# Substitutions in a nanobody designed against the toxin RelE

The target was the addiction module toxin RelE from the Parcubacteria group.

Target sequence: MRVLYSSRFLQSFGKLPVKIQDEFRRREDIFRRNPFDPILKTHKLKDRSDWAFLVTYEIRVIFIFRKDLFRFLDIGDHSIYRNK

Starting nanobody, numbered sequentially along the chain: QVQLVESGGGLVQAGGSLRLSCAASGSIFKDYVMGWYRQAPGKERELVAAIADEERFFYADSVKGRFTISRDNAKNTVYLQMNSLKPEDTAVYYCNFKDVRGGGGYGGNPQYWGKGTPVTVSS

Folding the sequences together gives this model.
């Protein structure tokens, strides 16, 4: 699996508390083994081409993928859905 | 409401091939991710491959280049072509259909499991 991070993702990630950044790293390890692991709650977004997985109850990552290339587009609370 | 039936498992020599099939009875939606998991004795169940559509799929590193997942929506069936089999591939293989629509909310989306089909790869 290859993961690419968008500029928007990196900017949003850098603003998150360290605890959330650490949780993202743990969740990304799980994601790389199984993107559909039940703990991630991975799902397709309604009327959109992107997907989401949870980092915490409040924080998710939105992403797209083709084959084994995954692109993380943004990370944050529910408000990130407004931009995609 | 959905029942999954696997077939195609069995005993094969190392280097051999098998094709697993899993057919769903009942209605499935286009937004199911279909997958194959395996569990060897004393190990946790692991994802082998998953497919959302012909462009969106995933393979475990241990099976890349040897296994091919595919789906036939007209037959509500997922396939796993397993080539160049190794003794380490010995496990019970389970198919899984997972509804990935975003409307599932906090309760999660429905998923369904097959009963499993045993695969034994002899050295």
């Amino acid at each position: 699996m290859r993961v690419l991070y968008s500029s928007r993702f990196l900017q949003s990630f850098g603003k998150l508390p360290v605890k959330i950044q650490d949780e993202f790293r743990r969740r990304e390890d799980i994601f790389r083994r199984n993107p559909f692991d039940p703990i991630l709650k991975t799902h397709k977004l309604k009327d959109r081409s992107d997907w989401a997985f949870l980092v915490t109850y409040e924080i998710r990552v939105i992403f797209i993928f083709r084959k084994d290339l995954f692109r993380f587009l943004d990370i944050g609370d529910h408000s990130i859905y407004r931009n995609k | 409401q959905v029942q999954l039936v696997e077939s195609g498992g069995g005993l094969v020599q190392a280097g051999g091939s098998l094709r697993l099939s899993c057919a769903a009875s009942g209605s499935i939606f286009k937004d199911y991710v279909m997958g194959w998991y395996r569990q060897a004795p004393g190990k946790e169940r692991e994802l082998v491959a998953a497919i959302a559509d012909e462009e969106r799929f995933f393979y475990a590193d241990s099976v890349k280049g040897r296994f091919t997942i595919s789906r036939d929506n007209a037959k509500n069936t997922v396939y796993l072509q397993m080539n160049s089999l190794k003794p380490e591939d010995t496990a019970v293989y389970y198919c899984n259909f997972k509804d990935v629509r975003g409307g599932g909310g906090y309760g999660g989306n429905p998923q369904y499991w097959g009963k499993g089909t045993p695969v034994t790869v002899s050295s």

All structures and binding outcomes below were computed, and none was measured.

## R101Q and Y106V

Both substitutions fell in CDR3 of the starting binder, the initial reference. Arg101 had only grazed target His43 and Lys44, while Tyr106 had packed against target Tyr57. Relative to the reference, predicted binding deteriorated.

The nanobody adopted a different pose, with Gln101 brushing target Met1, Arg2 and Arg32, and Val106 making no stable contact. Losing the aromatic ring may have unmoored the loop, although the two effects could not be separated. Neither substitution was kept.

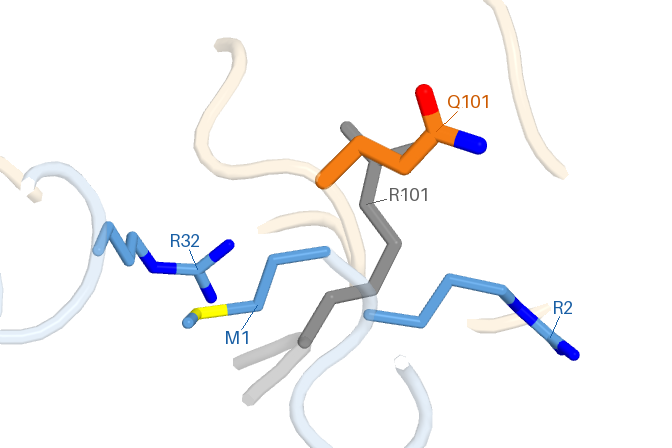
R101Q near target Met1, Arg2 and Arg32, with the old binder overlaid on the new pose, the old side chain gray, the new one orange and target residues blue. Only one of the repeated predictions is pictured each time, with dashes for its possible hydrogen bonds; the text follows the consensus of the predictions, so the two can differ.

## R56S and N109Q

Arg56 in CDR2 had packed against target Phe65 and hydrogen-bonded to its backbone, lying close to the like-charged target Arg66. Asn109 in CDR3 had lacked a stable contact. Modelling suggested that the pair enhanced recognition of the target.

Ser56 preserved both Phe65 interactions without the positive charge, and Gln109 bonded to the backbone of target Thr42. Binder Tyr37 gained a hydrogen bond to target Asn34 and binder Phe57 a backbone bond to target Lys67, while binder Phe58 left target Arg33. Relieved repulsion and added hydrogen bonds could both have contributed. This variant became the reference.

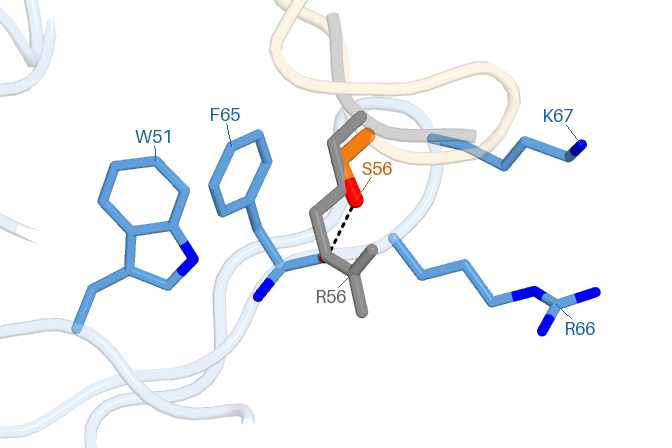
R56S with target Trp51, Phe65, Arg66 and Lys67.

## S56L and F57T

In CDR2, Ser56 had packed on and hydrogen-bonded to target Phe65, and Phe57 had packed on target Lys67 and paired with its backbone. In brief, the prediction was much worse.

Leu56 still packed on Phe65 but lost the hydrogen bond, which an aliphatic side chain cannot supply. Thr57 only skimmed target Phe65, Lys67 and Asp68. Two adjacent attachments to the target were thus weakened, probably outweighing new packing of binder Lys64 on Asp68. The reference was retained.

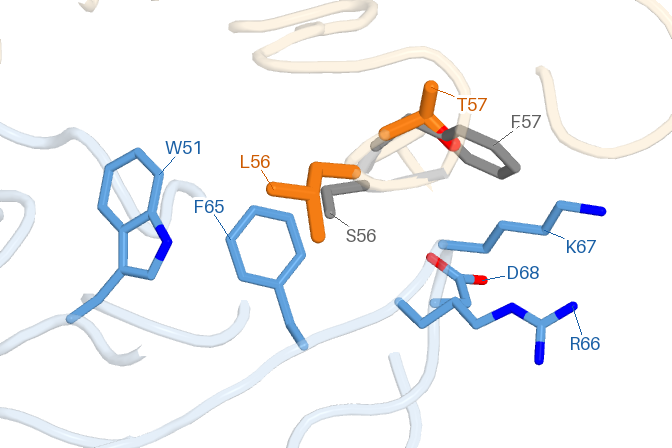
S56L and F57T with target Trp51, Phe65, Arg66, Lys67 and Asp68.

## F58L and G103N

Phe58 in CDR2 had rested on target Met1, Pro35 and Phe70, and Gly103 in CDR3 had made marginal contact with target His43. The computed verdict on binding was neutral.

Leu58 kept Pro35 and Phe70, suggesting that a smaller hydrophobic group sufficed, and Asn103 remained marginal. The backbone bond of binder Phe57 moved from target Lys67 to Asp68, which also bonded to the backbone of binder Tyr59. The variant was not adopted.

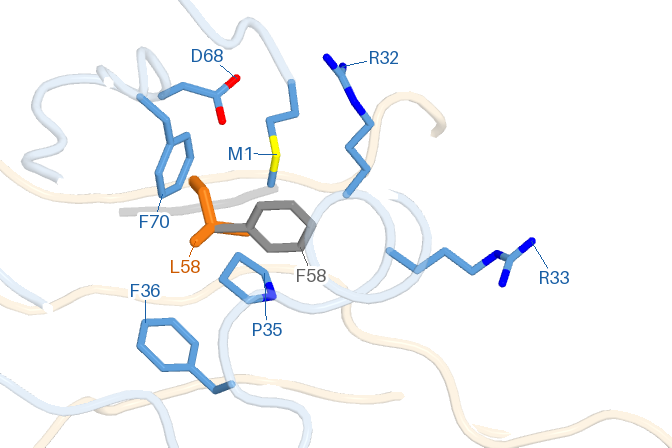
F58L with target Met1, Arg32, Arg33, Pro35, Phe36, Asp68 and Phe70.

## S56I and K98I

Ser56 and the CDR3 residue Lys98 had hydrogen-bonded to the backbones of target Phe65 and Phe36, respectively. In predicted binding, the variant was severely impaired.

Each isoleucine packed against the corresponding phenylalanine without a hydrogen bond, and binder Phe57 lost its backbone bond to target Lys67. Binder Lys64 and Gln109 gained packing on target Asp68 and Lys41. Nonpolar contact appeared to be a poor replacement for bonds to the target backbone, and both substitutions were discarded.

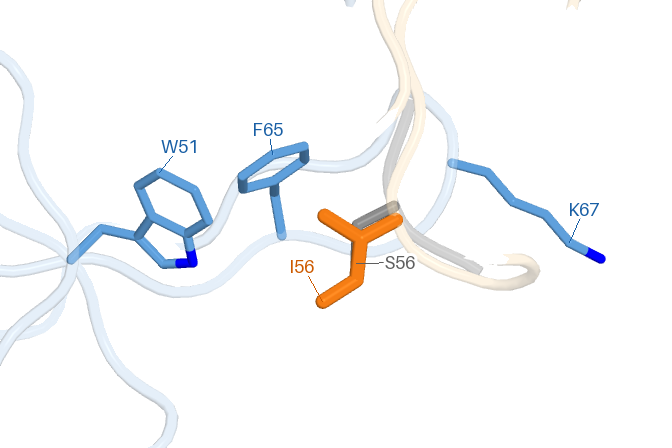
S56I with target Trp51, Phe65 and Lys67.

## S56I and Q109M

Isoleucine was next combined at position 56 with methionine at 109, replacing residues that had bonded to the backbones of target Phe65 and Thr42. The computed outcome was a steep decline in binding.

Both bonds disappeared: Ile56 merely packed on Phe65, and Met109 found no stable partner. Binder Phe57 again lost its bond to target Lys67, although binder Lys98 gained packing on target Phe36. Every aliphatic replacement of Ser56 had now accompanied a large loss, implicating this position even though it was never changed alone. The reference stood.

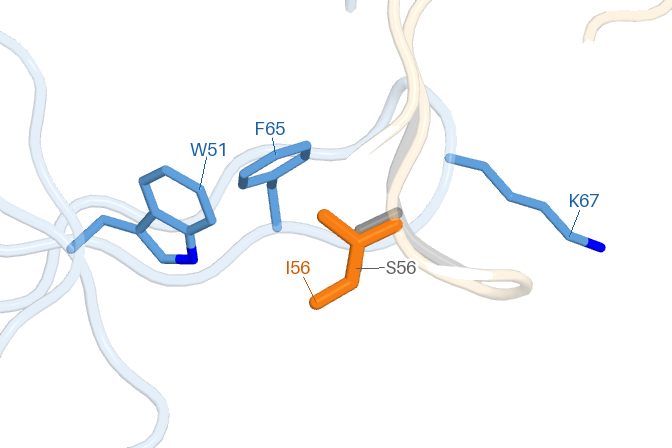
S56I beside target Trp51, Phe65 and Lys67.

## V100I and R101F

In CDR3, Val100 had packed on target Trp51 and paired with the backbone of target Lys44, while Arg101 had lightly touched target His43 and Lys44. Against the reference, modelled binding deteriorated sharply.

Ile100 retained both interactions and added packing on Lys44, and Phe101 packed on target Lys44 and Lys46. These contacts did not explain the loss, though the extra hydrophobic bulk may have been poorly accommodated. The pair was dropped.

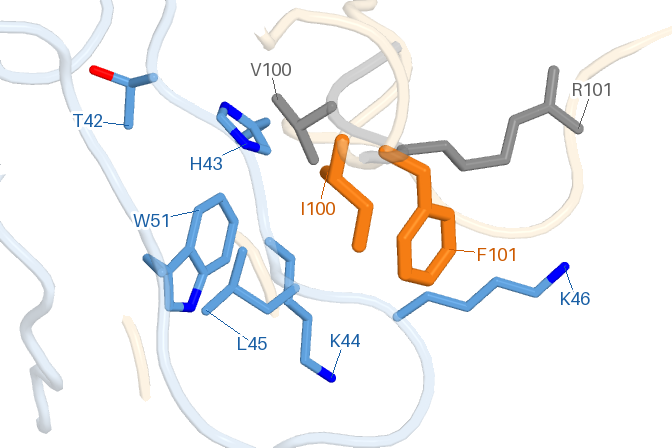
V100I and R101F with target Thr42, His43, Lys44, Leu45, Lys46 and Trp51.

## I28D and G108P

Neither Ile28 in CDR1 nor Gly108 in CDR3 had made a stable target contact. The model indicated that these substitutions enhanced recognition of the target.

The new residues made no stable contact either, but binder Tyr106 gained a hydrogen bond to target Arg60 and packing on target His78. Proline restricts backbone motion and may have steadied the loop, while aspartate may have complemented the target's many basic residues. Neither explanation was tested separately. This variant became the reference, carrying R56S and N109Q with it.

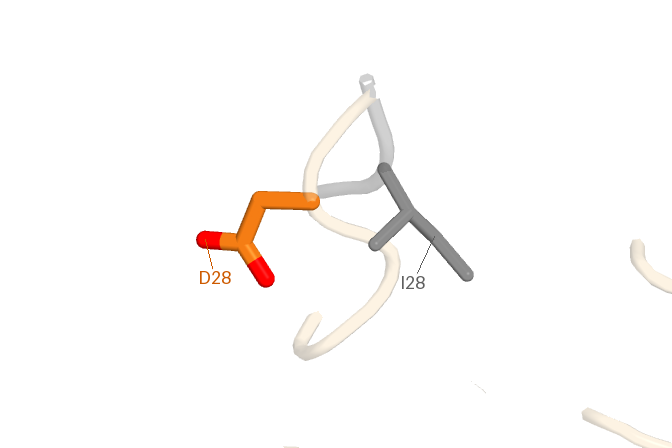
I28D, with no target residue close enough to be drawn.

## E55D and V100D

Glu55 in CDR2 had formed salt bridges with target Arg66 and Lys67 and a backbone bond with the latter. Val100 had engaged target Trp51 and the Lys44 backbone. Summed up, the prediction was far worse.

The shorter Asp55 kept the Arg66 bridge and the backbone bond but lost the Lys67 bridge. Asp100 gave up both valine contacts and packed on target His43, and binder Phe57 lost its bond to Lys67. Reduced reach at 55 and a charge beside the tryptophan ring were both plausible causes. Neither substitution was carried forward.

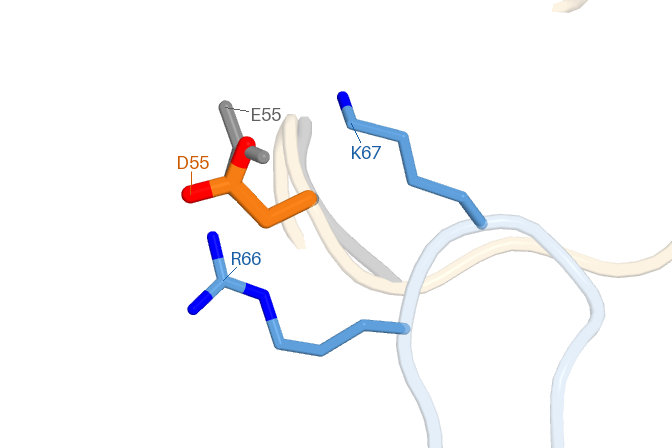
E55D with target Arg66 and Lys67.

## F58T and G104D

Phe58 had covered target Met1, Pro35 and Phe70, whereas Gly104 in CDR3 had only brushed target His43 and Arg60. The predicted effect on binding was neutral.

Thr58 packed on Phe70 and hydrogen-bonded to target Asp68, and Asp104 bonded to target His78. The backbone bond of binder Phe57 again moved from target Lys67 to Asp68. The new polar contacts may have offset the lost packing. The reference was unchanged.

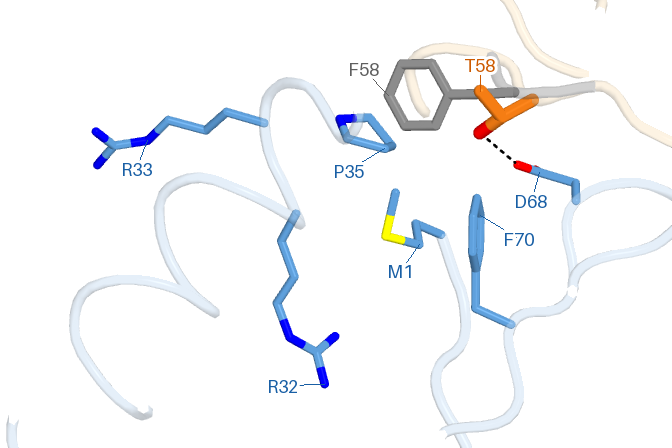
F58T with target Met1, Arg32, Arg33, Pro35, Asp68 and Phe70.

## F57N and Q109H

Phe57 had packed on and backbone-paired with target Lys67, and Gln109 had bonded to the backbone of target Thr42. Modelled binding was impaired in this variant.

Asn57 preserved both Lys67 interactions, but His109 lost the Thr42 bond and only grazed target His43. Binder Tyr106 left target His78, while binder Gly102 gained a backbone bond to target Lys44. The contact losses pointed to CDR3, without excluding a cost from removing the ring at 57. The variant was set aside.

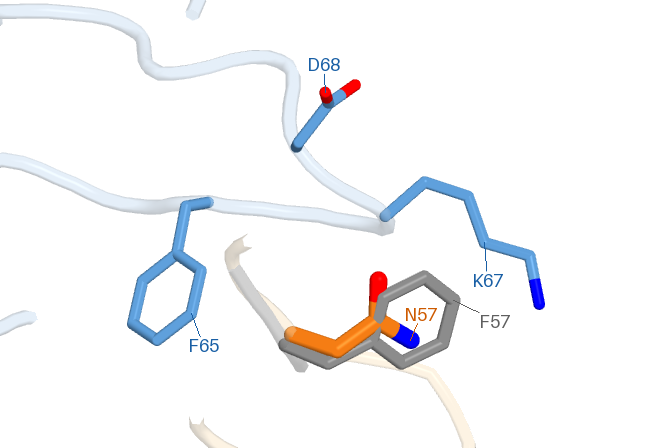
F57N with target Phe65, Lys67 and Asp68.

## K98N and Q109N

Lys98 and Gln109 had reached the backbones of target Phe36 and Thr42, respectively, and both were shortened to asparagine. The predicted result was a decline in binding.

Asn109 maintained its bond, but Asn98 was left at the edge of contact with Phe36. Binder Tyr106 also lost its hydrogen bonds to target Arg60 and the Tyr57 backbone, and its packing on target His78. The longer side chains may have helped to position CDR3 as a whole, and both were retained.

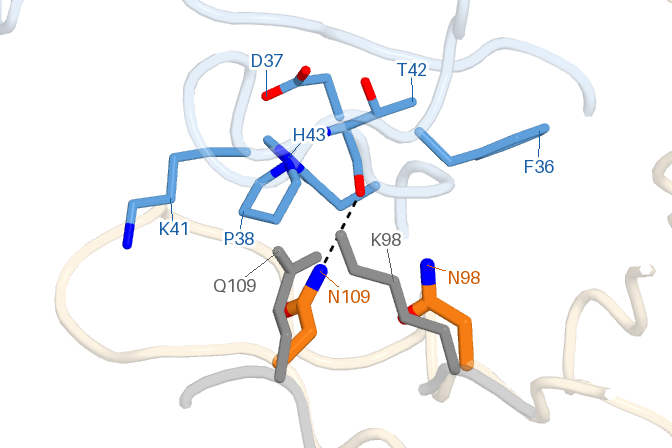
Q109N and K98N with target Phe36, Asp37, Pro38, Lys41, Thr42 and His43.

## F57N and Q109A

Asparagine again replaced Phe57, the partner of target Lys67, while alanine replaced Gln109, the partner of target Thr42. Compared with the reference, computed binding deteriorated.

This time Asn57 packed on Lys67 without the backbone bond, and Ala109 had no stable contact. Hydrogen bonds were also lost from binder Tyr37 to target Asn34, and from binder Tyr106 to target Tyr57 and Arg60. The decline probably reflected these scattered losses, and the pair was not kept.

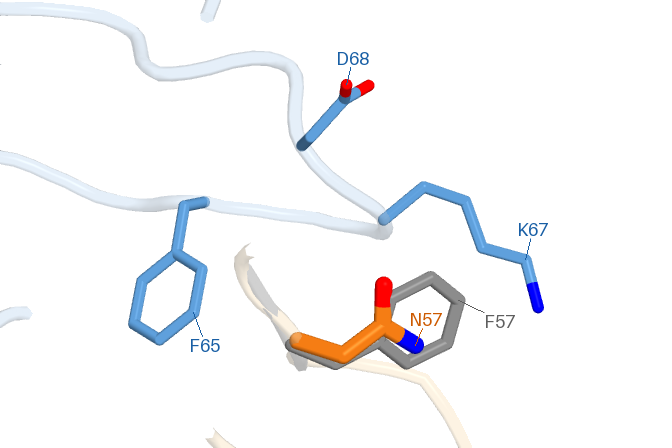
F57N beside target Phe65, Lys67 and Asp68.

## F57D and V100Q

Phe57 had lain against target Lys67 and Val100 against target Trp51, with backbone bonds to target Lys67 and Lys44, respectively. The model suggested that the substitutions greatly hindered recognition of the target.

Asp57 traded its packing and backbone bond for a salt bridge to Lys67, while Gln100 kept both valine contacts. An exposed salt bridge may have been inadequate compensation. However, isoleucine, aspartate and glutamine at 100 had all accompanied large losses, so a close steric preference for valine was also possible. The reference remained in place.

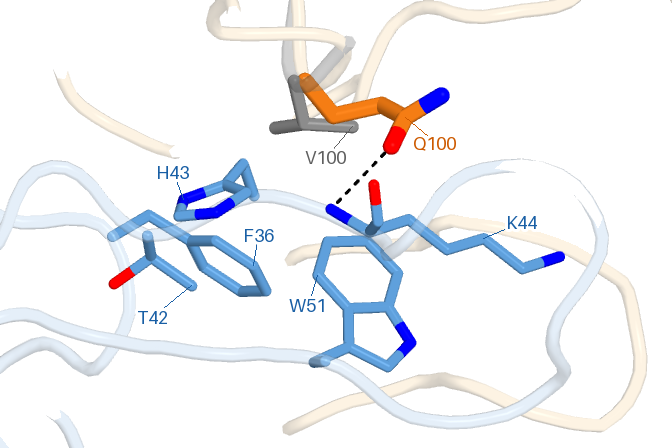
V100Q with target Phe36, Thr42, His43, Lys44 and Trp51.

## G105Q and Q109G

In CDR3, the backbone of Gly105 had hydrogen-bonded to target His43, and Gln109 had bonded to the backbone of target Thr42. Put briefly, predicted binding was worse.

Neither new residue made a stable contact. Binder Tyr106 lost its hold on target Tyr57 and its bond to target Arg60, although binder Gly102 gained a backbone bond to target Lys44. Relocating a glycine probably altered the conformations available to the loop. The variant was not taken further.

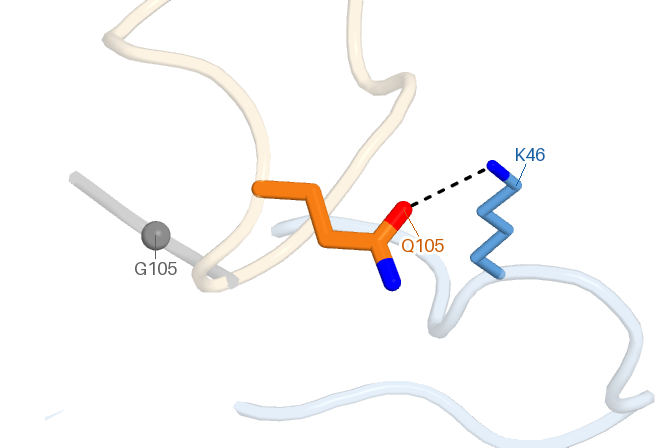
G105Q near target Lys46, with the old binder overlaid on the new pose.

## F58Q and G104A

Phe58 had packed on target Met1, Pro35 and Phe70, and Gly104 had skimmed target His43 and Arg60. The computed verdict on binding was unfavorable.

Gln58 kept all three contacts, and Ala104 packed on target Leu54. Binder Tyr106 shifted from target Tyr57 to His43, and the backbone bond of binder Phe57 moved from target Lys67 to Asp68. Because that backbone switch had also occurred in neutral variants, the displacement of Tyr106 seemed the likelier cause. The reference was retained.

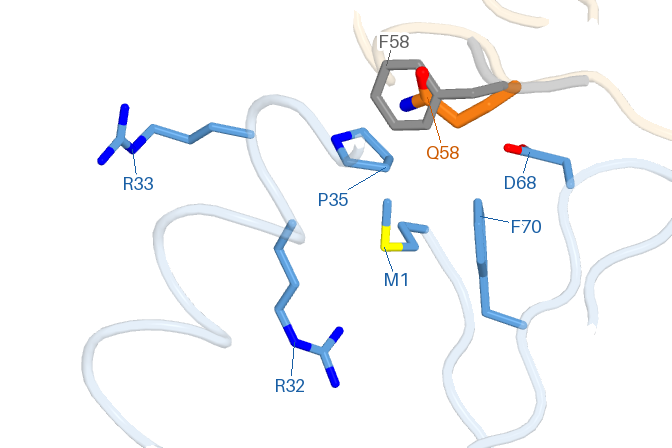
F58Q with target Met1, Arg32, Arg33, Pro35, Asp68 and Phe70.

## The resulting design and the preferences of the target

The best design carried I28D, R56S, G108P and N109Q. Its interface was modelled with confidence, and its predicted binding was far better than that of the starting nanobody.

Final sequence: QVQLVESGGGLVQAGGSLRLSCAASGSDFKDYVMGWYRQAPGKERELVAAIADEESFFYADSVKGRFTISRDNAKNTVYLQMNSLKPEDTAVYYCNFKDVRGGGGYGPQPQYWGKGTPVTVSS

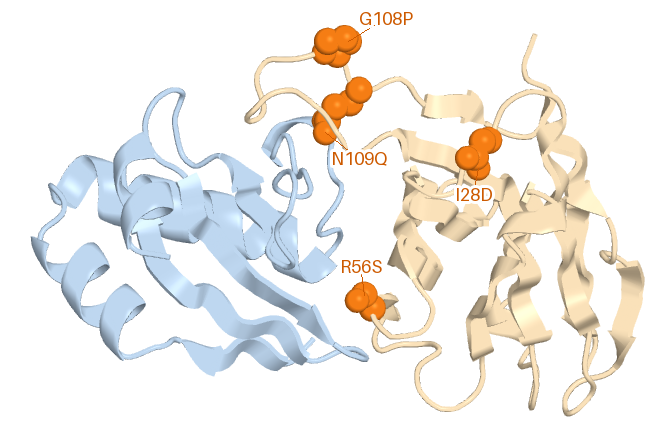
The final complex, with the target pale blue, the binder pale orange and side chains that differ from the start shown as orange spheres.

The predictions favored a CDR2 fitted closely to target Phe65, Arg66 and Lys67. This meant a long acidic side chain at binder position 55, a small, uncharged hydrogen-bonding residue at 56, and phenylalanine at 57. Position 58 was more permissive, accepting leucine or threonine in neutral variants. Binder Val33, Ala50 and Ala52 packed on the aromatic surface of target Phe36 and Trp51, but were not varied.

In CDR3, the predictions favored Lys98 and Gln109 for reaching the backbones of target Phe36 and Thr42, and compact Val100 against target Trp51. They also favored a loop, containing Gly105 and Pro108, that placed Tyr106 among target Tyr57, Arg60 and His78. Because substitutions were made in pairs, these individual preferences remained inferences. The changes to avoid were aliphatic residues in place of side chains that bonded to the target backbone, bulkier or polar residues at 100, and loop substitutions that pulled Tyr106 from its partners.